A phenylalanine close to the target's C-terminus is the landmark of this site. It lies in a loop just past the end of a helix, on a surface that also takes in a second loop and a helical stretch rich in polar and charged side chains. The target is a bacterial Rap1a immunity protein domain-containing protein, and the binder is a helical miniprotein of 73 residues.

Target sequence: MKKLVFLLSLFLVGTVHSDVPSIQDYKNKKSNNIYDSYIYGLESGIEWAYEHTYSKHAIEIYCKPRDLVLSAKQLRAMIDAEIDDNISFYTKYSDAPLLGLALRNAYVSSFSCN

Starting binder: SEEEKLKEQAEAIRELIKKGVKGISSETLRRGNIIVMKYRAAAEDEDEEFTEEDKEELAELAEEFIEAYEEQQ

The predicted pose of the binder on its target:
Amino acid sequence: MKKLVFLLSLFLVGTVHSDVPSIQDYKNKKSNNIYDSYIYGLESGIEWAYEHTYSKHAIEIYCKPRDLVLSAKQLRAMIDAEIDDNISFYTKYSDAPLLGLALRNAYVSSFSCN
Amino acid sequence: SEEEKLKEQAEAIRELIKKGVKGISSETLRRGNIIVMKYRAAAEDEDEEFTEEDKEELAELAEEFIEAYEEQQ
């Protein structure tokens, strides 16, 4: 009895990896803000990867104004626009975790350097 | 109404960006993308502010994109 309850508790901890949303999970979300922490993580990863490529190789992947700070709602609006503009692709791969790709593509298209 | 005017201005900028209007600088394209993104975020959530400065920027950019489009007609 006690060993079974303990094992069930371990299974609950072991399912955390399912928190990475697919495009379908994002589009079907019950609350607009449910993935905001994940999306901020994506933004942080993109910005720090850019900082490295810029500081080391002088490569500008995008040209976001330095004083622009994007809210979670603004980041969602960018992701939503990218999905809508490329609906065939994101429908075809709706079960894949492509929010990072969507945000990166939105950055590149919205903050063109030239 | 003001709400309809803002929506029309934002939609005009977005459509002209997608068409690829000639004579628009990269800075103006970025400003257009930013103001449309701000508008869409504010339209979906009343906690997001679309300021009077934002409304003026939106109108200025809509006019600039439309004028550039008409010049190439």
């Amino acid at each position: 009895m006690k060993k079974l309850v303990f094992l069930l508790s371990l299974f609950l901890v072991g399912t955390v990896h399912s928190d990475v949303p697919s495009i379908q999970d994002y589009k079907n979300k019950k609350s607009n803000n449910i993935y905001d922490s994940y999306i901020y993580g994506l933004e942080s990863g993109i910005e720090w990867a850019y900082e490295h490529t810029y500081s080391k190789h002088a490569i500008e992947i995008y040209c976001k104004p330095r004083d622009l700070v994007l809210s979670a709602k603004q980041l969602r609006a960018m992701i939503d626009a990218e999905i809508d503009d490329n609906i065939s692709f994101y429908t075809k791969y709706s079960d894949a975790p492509l929010l990072g790709l969507a945000l990166r593509n939105a950055y590149v298209s919205s903050f063109s350097c030239n | 109404s003001e709400e309809e005017k803002l929506k029309e201005q934002a939609e005009a900028i977005r459509e002209l960006i997608k068409k690829g209007v000639k004579g628009i600088s990269s800075e103006t394209l970025r400003r257009g993308n930013i103001i449309v993104m701000k508008y869409r975020a504010a339209a979906e959530d009343e906690d997001e502010e679309f300021t009077e400065e934002d409304k003026e920027e939106l109108a200025e950019l809509a006019e600039e994109f439309i004028e550039a489009y008409e010049e190439q007609q």

All structures here are computed, and every effect on binding is a prediction drawn from them, with nothing measured.

The starting binder meets the target mostly through helix 2. Binder R30 and I34 both lie against that phenylalanine, target F111, while binder N33 hydrogen-bonds to the backbone of target S110. Farther along, binder M37 and A41 rest on the target helix around Q74, and in the following loop binder D45 and E48 meet target K73. Helix 1 adds a salt bridge from binder R14 to target D85. Each variant is built on and compared with the best design so far, called the reference, and mutations always refer to the binder.

M37N, in helix 2, scores above the starting design. The methionine lies against target L70, Q74 and M78. Asparagine gives up L70, keeps the other contacts and adds a hydrogen bond to the backbone of Q74. A compact amide that can pair with the main chain may suit this spot better than a long, flexible side chain. This variant becomes the reference.

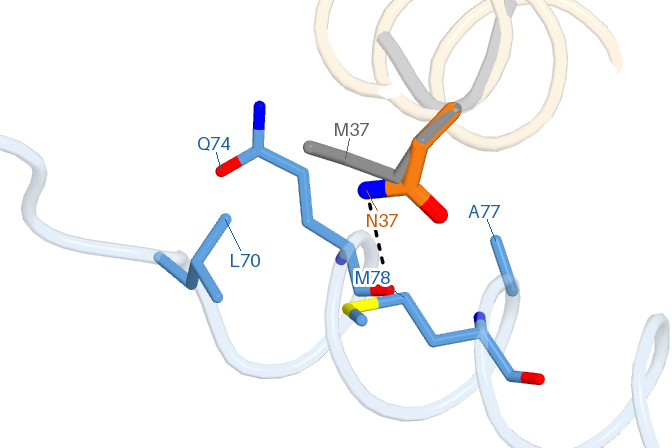
M37N is shown with target L70, Q74, A77 and M78, with the old side chain in gray, the new one in orange and the target's residues in blue. Here and below, any dashes link polar atoms that lie close in one sampled model; the description keeps to bonds found in a majority of the models.

E56K, in helix 3, scores about level with the reference and is not kept. Neither the glutamate nor the lysine has a lasting contact with the target, which probably explains why even a charge reversal makes so little difference.

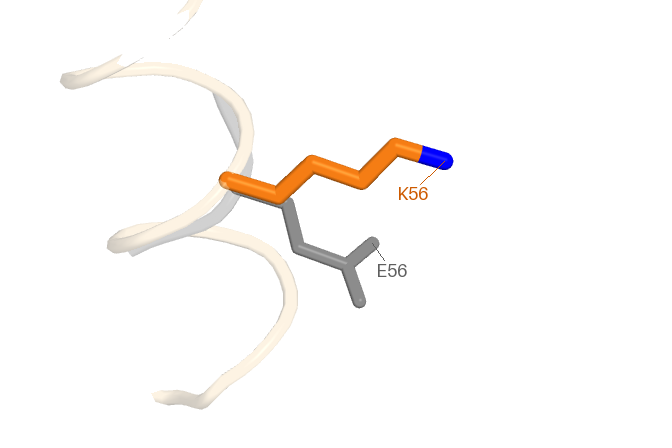
E56K is shown with no target residue near enough to draw.

With K18H, in helix 1, the design is predicted to bind worse. The lysine only grazes target D85, and the histidine variant cannot be placed reliably on the target. Histidine is shorter and mostly uncharged at neutral pH, so a lost attraction to the aspartate is plausible, although so faint a contact is thin evidence. K18 stays.

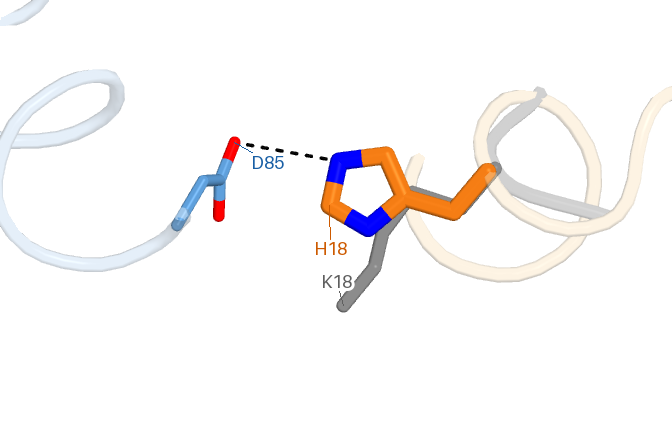
K18H appears beside target D85.

N37L scores far below the reference. The asparagine sits against target Q74 and M78 and bonds to the Q74 backbone, whereas leucine yields no dependable model of the complex. Leucine is similar in shape but has no side-chain group able to make that hydrogen bond. This could contribute, but methionine also lacks the bond and still docks, so the contacts do not explain the size of the drop. The reference keeps N37.

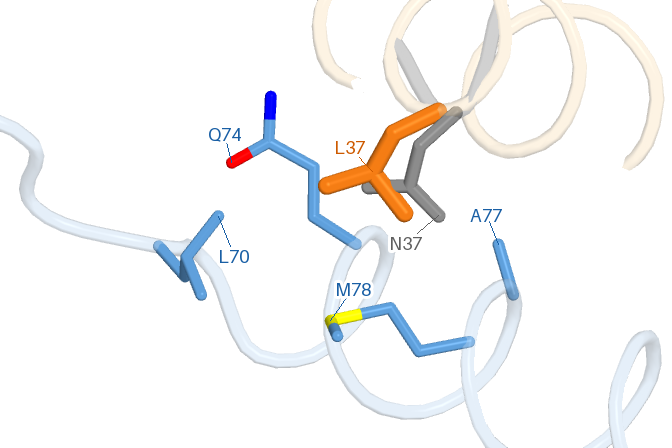
N37L is drawn among target L70, Q74, A77 and M78.

The pair L6Q+N37I is predicted to bind better than the reference. Binder position 6, in helix 1, makes no consistent contact with the target before or after. In helix 2, isoleucine keeps the packing against target Q74 and M78 without the backbone hydrogen bond, so that bond is not essential.

Isoleucine and leucine are both hydrophobic and equal in size, but isoleucine branches closer to the backbone, and this shape may fit the surface better. That makes N37I the likelier source of the gain, though its effect cannot be separated from that of L6Q. Both mutations pass into the new reference.

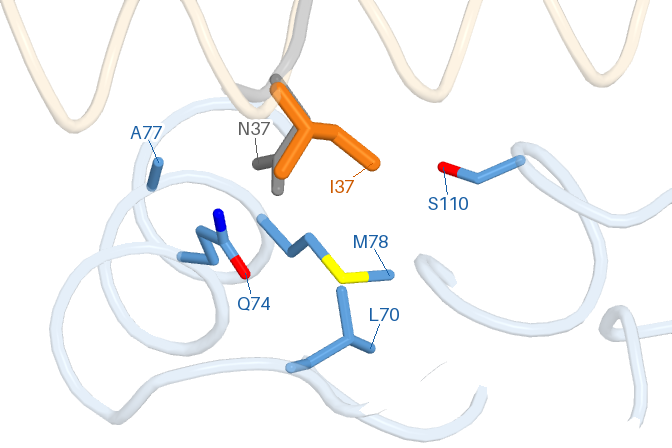
N37I is shown with target L70, Q74, A77, M78 and S110.

S26A+I37M, both in helix 2, scores below the reference. Alanine at binder position 26 touches target N114 as serine does, and the restored methionine regains target L70 alongside Q74 and M78. Touching more of the target evidently need not improve a design. The result agrees with methionine's earlier showing against asparagine, but the loss of the serine hydroxyl may also matter. Neither mutation is kept.

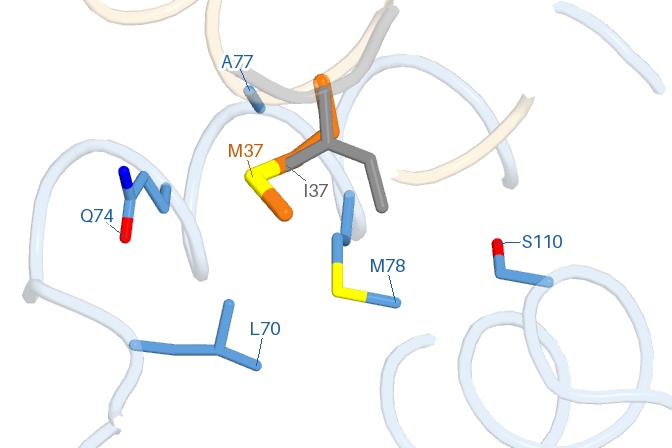
I37M is seen against target L70, Q74, A77, M78 and S110.

R14Q, in helix 1, is predicted to bind worse. The arginine forms a salt bridge with target D85, while the shorter, neutral glutamine holds no steady contact at all. A charge pair away from the main docking helix thus appears to be worth having, and R14 is retained.

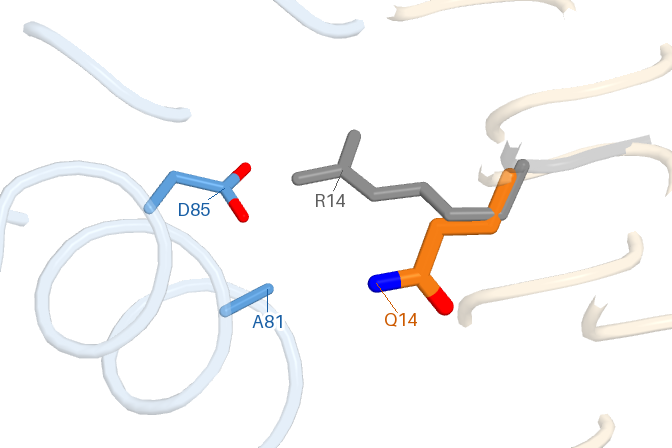
R14Q is drawn with target A81 and D85.

D45W, in the loop after helix 2, scores above the reference. The aspartate lies against target K73, although the salt bridge it makes in the starting design is not seen in the current reference. Tryptophan keeps the K73 contact and also reaches target R76. Lysine and arginine carry their charges on long hydrocarbon stems, and a broad aromatic ring can lie along those stems or face the charged ends. Either could account for the gain, and both show why a basic patch need not be answered with an acid. W45 joins the reference.

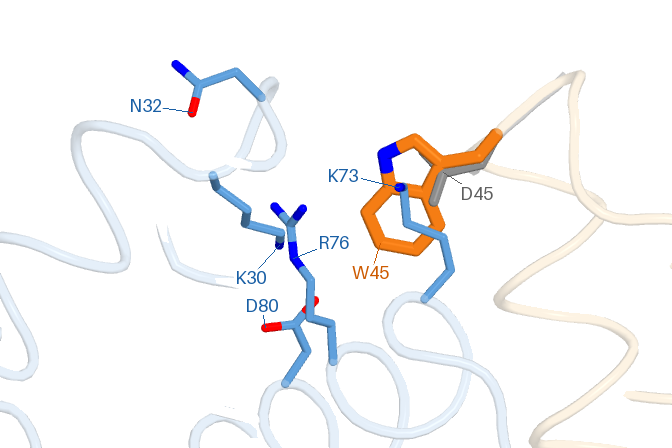
D45W is shown with target K30, N32, K73, R76 and D80.

E48W, in the same loop, is predicted to bind far worse. The glutamate hydrogen-bonds to target S71 and rests against K73, and with tryptophan the binder finds no convincing position. The ring cannot accept a hydrogen bond as a carboxylate does, and it may be too bulky here. Binder positions 45 and 48 both touch K73, yet they seem to need different chemistry. E48 stays.

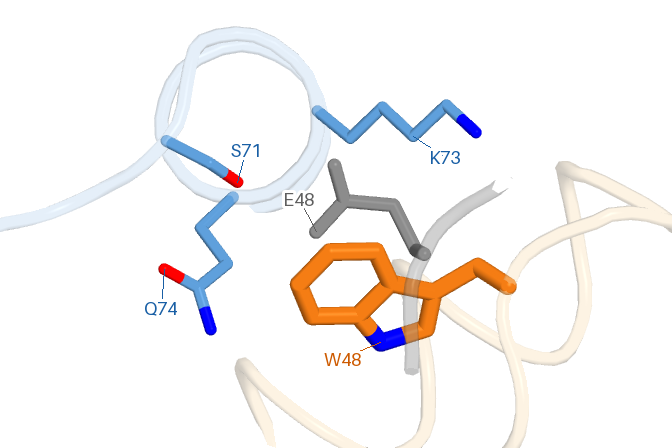
E48W appears with target S71, K73 and Q74.

Combining two helix 2 mutations, R30I+A41D scores far below the reference. Binder R30 lies against target C63 and F111 and hydrogen-bonds to the backbone of S112, while binder A41 fits against target K73 and Q74. The variant's placement is too uncertain to give new contacts. Isoleucine cannot make the arginine's bond, and aspartate puts a charge where a methyl group was packed. Either could be costly, and this pair cannot tell them apart. Both are dropped.

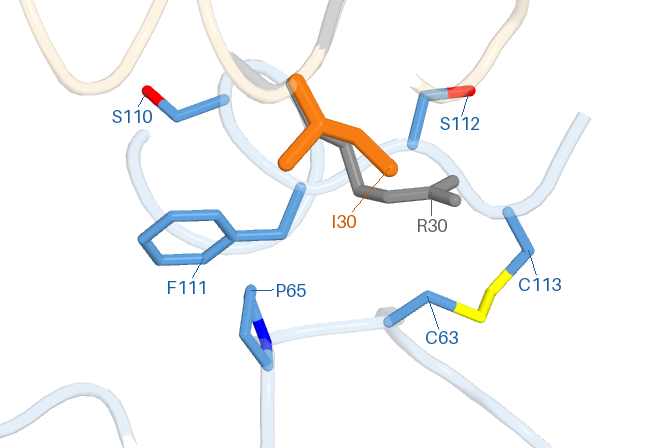
R30I is overlaid on the reference pose, with target C63, P65, S110, F111, S112 and C113.

For R30L+I37Y, predicted binding is far worse, and no trustworthy arrangement of the complex emerges. Leucine is hydrophobic enough to suit target F111 but has nothing to offer the S112 backbone. Tyrosine brings a large ring to the place where isoleucine meets target Q74 and M78, and may crowd it. The loss cannot be assigned to either mutation, and the reference stands.

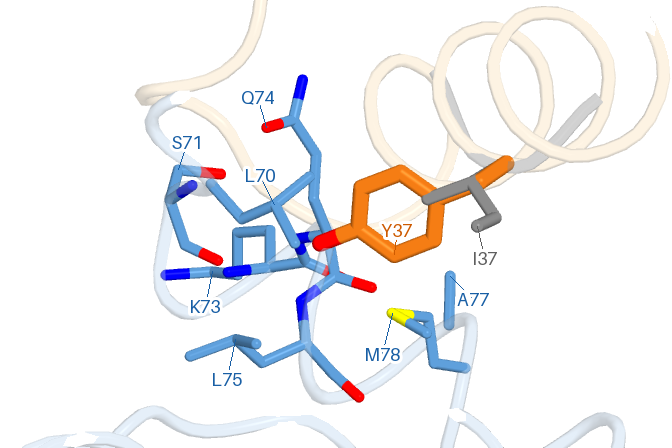
I37Y is overlaid on the reference pose, with target L70, S71, K73, Q74, L75, A77 and M78.

S26K+W45D scores far below the reference and is set aside. The serine's contact with target N114 and the tryptophan's contacts with target K73 and R76 give way to an ill-defined complex. Restoring aspartate presumably surrenders the gain from tryptophan. However, the previous reference docks with D45 and differs from this variant only at position 26, which suggests that a long, charged lysine is also unwelcome there.

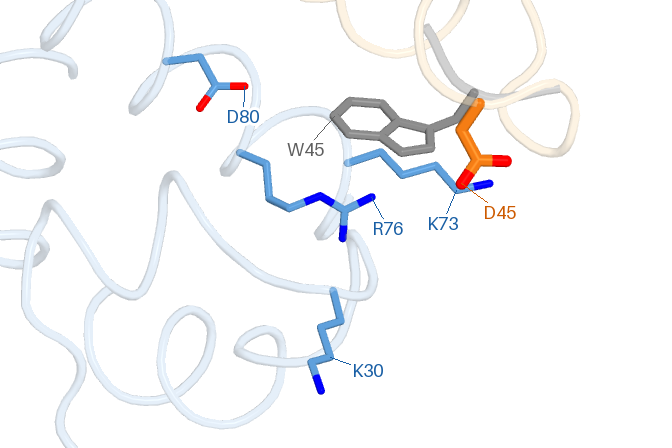
W45D is drawn with target K30, K73, R76 and D80.

R30Y+I37W is predicted to bind far worse. Aromatic rings replace both the arginine beside target F111 and the isoleucine beside target Q74 and M78, and the binder no longer settles into a clear pose. Tyrosine might look like a natural partner for a phenylalanine, but rings need room and a suitable angle. Added bulk at either position could hold helix 2 away from the target, and the arginine's backbone bond is forfeited too. Neither mutation is carried forward.

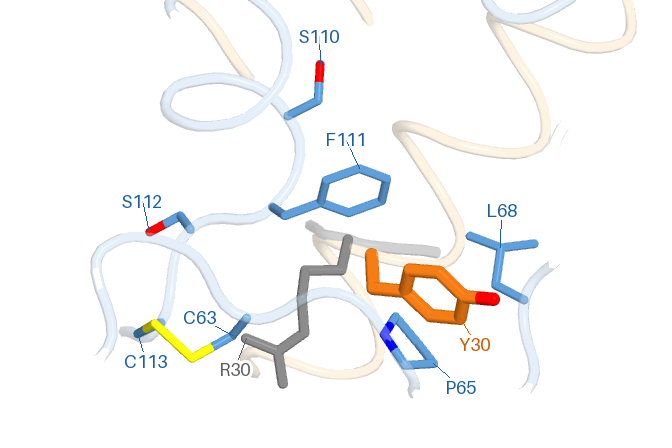
R30Y is shown among target C63, P65, L68, S110, F111, S112 and C113.

E46P leaves predicted binding essentially unchanged. Although it is next to binder W45, this loop position has no regular contact with the target as either glutamate or proline. The loop appears to tolerate proline's restricted backbone without profiting from it, and the reference keeps E46.

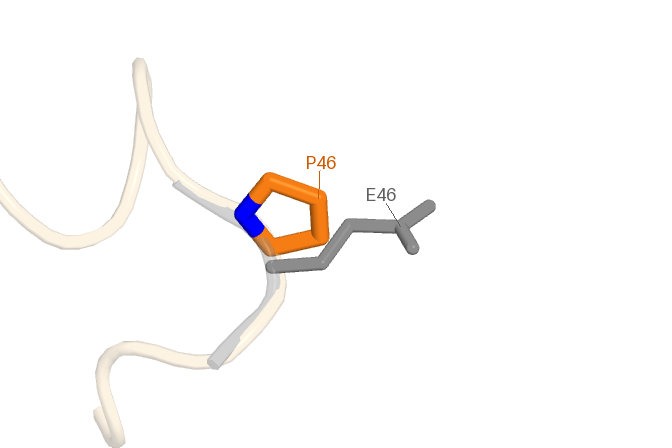
E46P is shown without target residues, as none lies close enough.

E67K, in helix 3, scores on a par with the reference and is not adopted. Neither side chain engages the target in a sustained way. As at binder position 56, reversing a charge away from the interface seems to matter little.

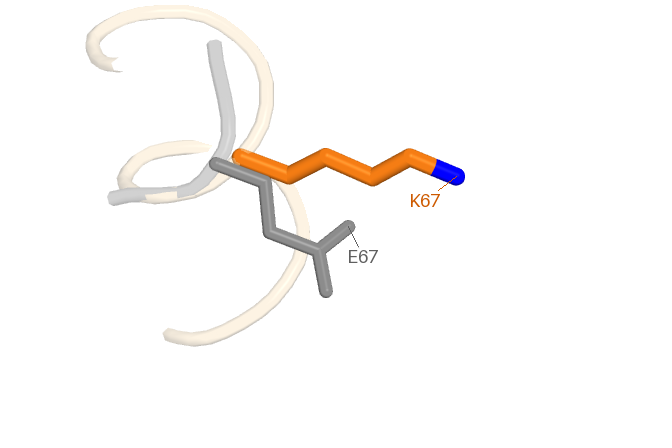
E67K appears with no target residue within drawing distance.

With E48S, the design scores far below the reference. Serine loses the glutamate's hydrogen bond to target S71 and only brushes K73. Its hydroxyl can form hydrogen bonds, but it is probably too short to reach, and it has no negative charge to complement the lysine. Since both a large and a small replacement fare badly, bulk alone cannot be the explanation. The position seems to depend on glutamate's combination of length and a carboxylate, and E48 remains.

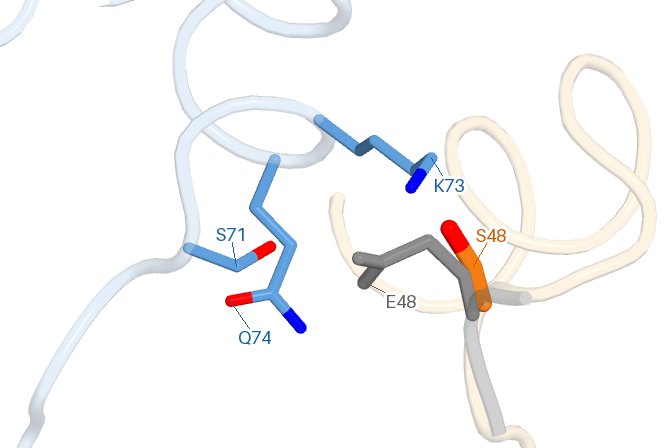
E48S is drawn beside target S71, K73 and Q74.

R30I on its own is predicted to bind far worse. The arginine's packing against target C63 and F111 and its bond to the S112 backbone have no identifiable replacement, because the variant cannot be docked with any certainty. This mutation is therefore sufficient for a loss like that of R30I+A41D, which leaves the effect of A41D unknown. Arginine probably suits this loop because it offers both a long stem for packing and a tip that donates hydrogen bonds. R30 is kept.

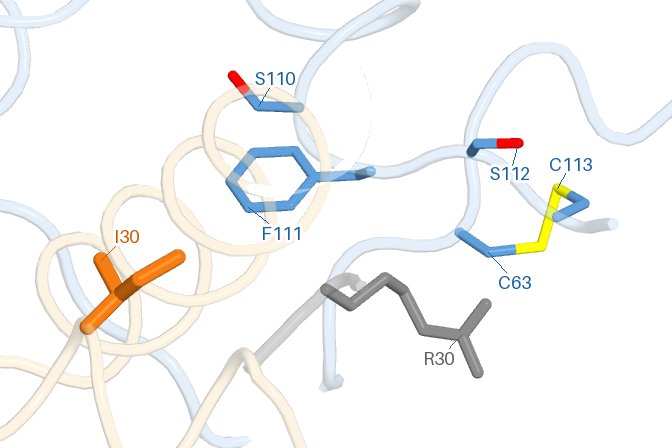
R30I is laid onto the reference pose, with target C63, S110, F111, S112 and C113.

K38Y+R40L, in helix 2, scores far below the reference. Binder K38 only skims target Q74, and binder R40 makes glancing contact with target A77 and A81, yet the variant has no well-defined binding position. Such light contacts do not explain so large a loss. Removing two positive charges or changing the shape of the helix's flanks might be responsible. Neither mutation is retained.

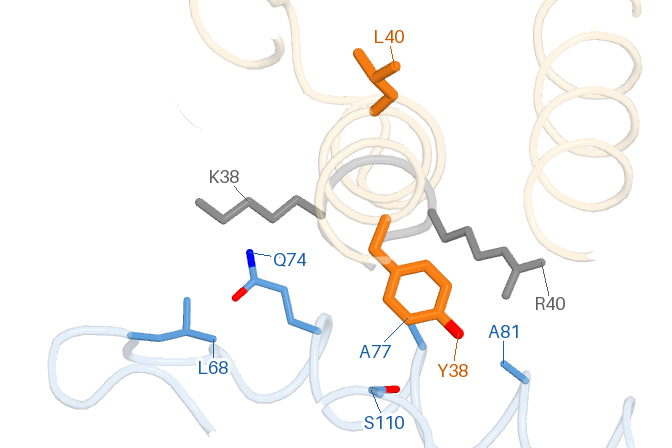
K38Y+R40L is overlaid on the reference pose, with target L68, Q74, A77, A81 and S110.

R40Y is predicted to bind worse. Tyrosine preserves the faint contact with target A77 but loses the one with A81. Arginine's reach or charge may help at this edge of the interface, which would also fit the result for K38Y+R40L, though the contacts say little. R40 stays.

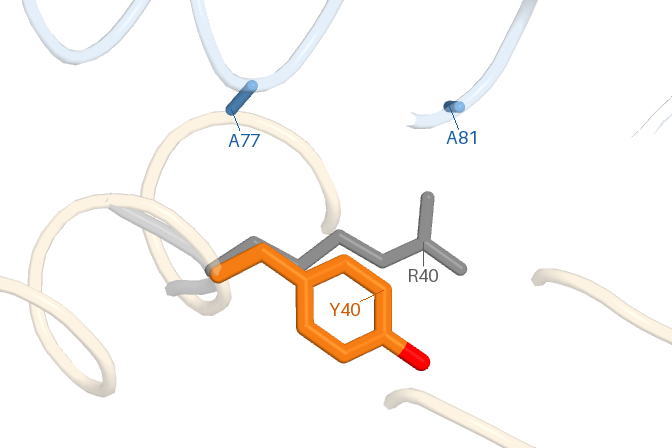
R40Y is shown with target A77 and A81.

The best design overall is the reference established by D45W, which differs from the start by L6Q+M37I+D45W. It scores far above the starting design, and its interface is predicted with confidence.

Final binder: SEEEKQKEQAEAIRELIKKGVKGISSETLRRGNIIVIKYRAAAEWEDEEFTEEDKEELAELAEEFIEAYEEQQ

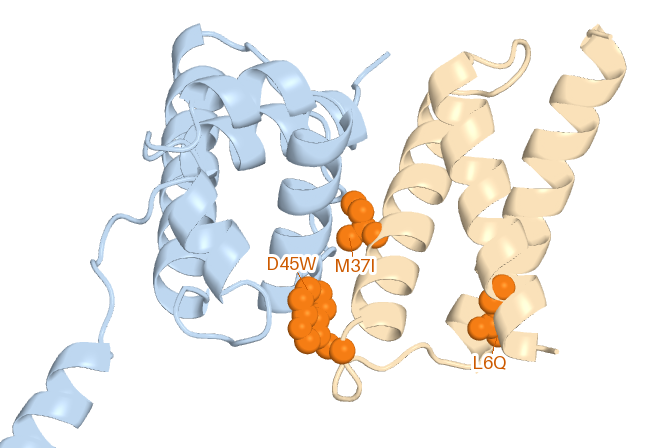
The whole final complex is shown with the target in pale blue, the binder in pale orange and the side chains that differ from the start as orange spheres.

For this target, the predictions favor a helix running from the loop around target F111 to the helix around target Q74, supported by long, charged side chains with specific partners. Binder position 30 favors arginine, which packs against target C63 and F111 and bonds to the S112 backbone. Binder position 48 favors glutamate, which reaches target S71 and K73. Every variant that replaces either one scores far lower. Binder R14, paired with target D85, appears to make a smaller but clear contribution.

At binder position 37, the predictions favor a compact side chain of suitable shape against target Q74 and M78. Isoleucine, introduced together with L6Q, does best, and asparagine also improves on methionine. At binder position 45, they favor tryptophan's broad ring over aspartate against target K73 and R76. Binder S26, N33, I34 and A41 complete the modelled contact surface, though none is mutated alone. Binder E44 remains close to the like-charged target D80, a possible repulsion that goes untested.

The predictions argue against leucine at binder position 37 and against replacing the peripheral K18 with histidine or R40 with tyrosine. Large rings at positions 30, 37 and 38, lysine at 26 and aspartate at 41 are also suspect, although they appear only in paired mutations. The changes tried away from the interface, at binder positions 46, 56 and 67, are tolerated but bring no predicted gain.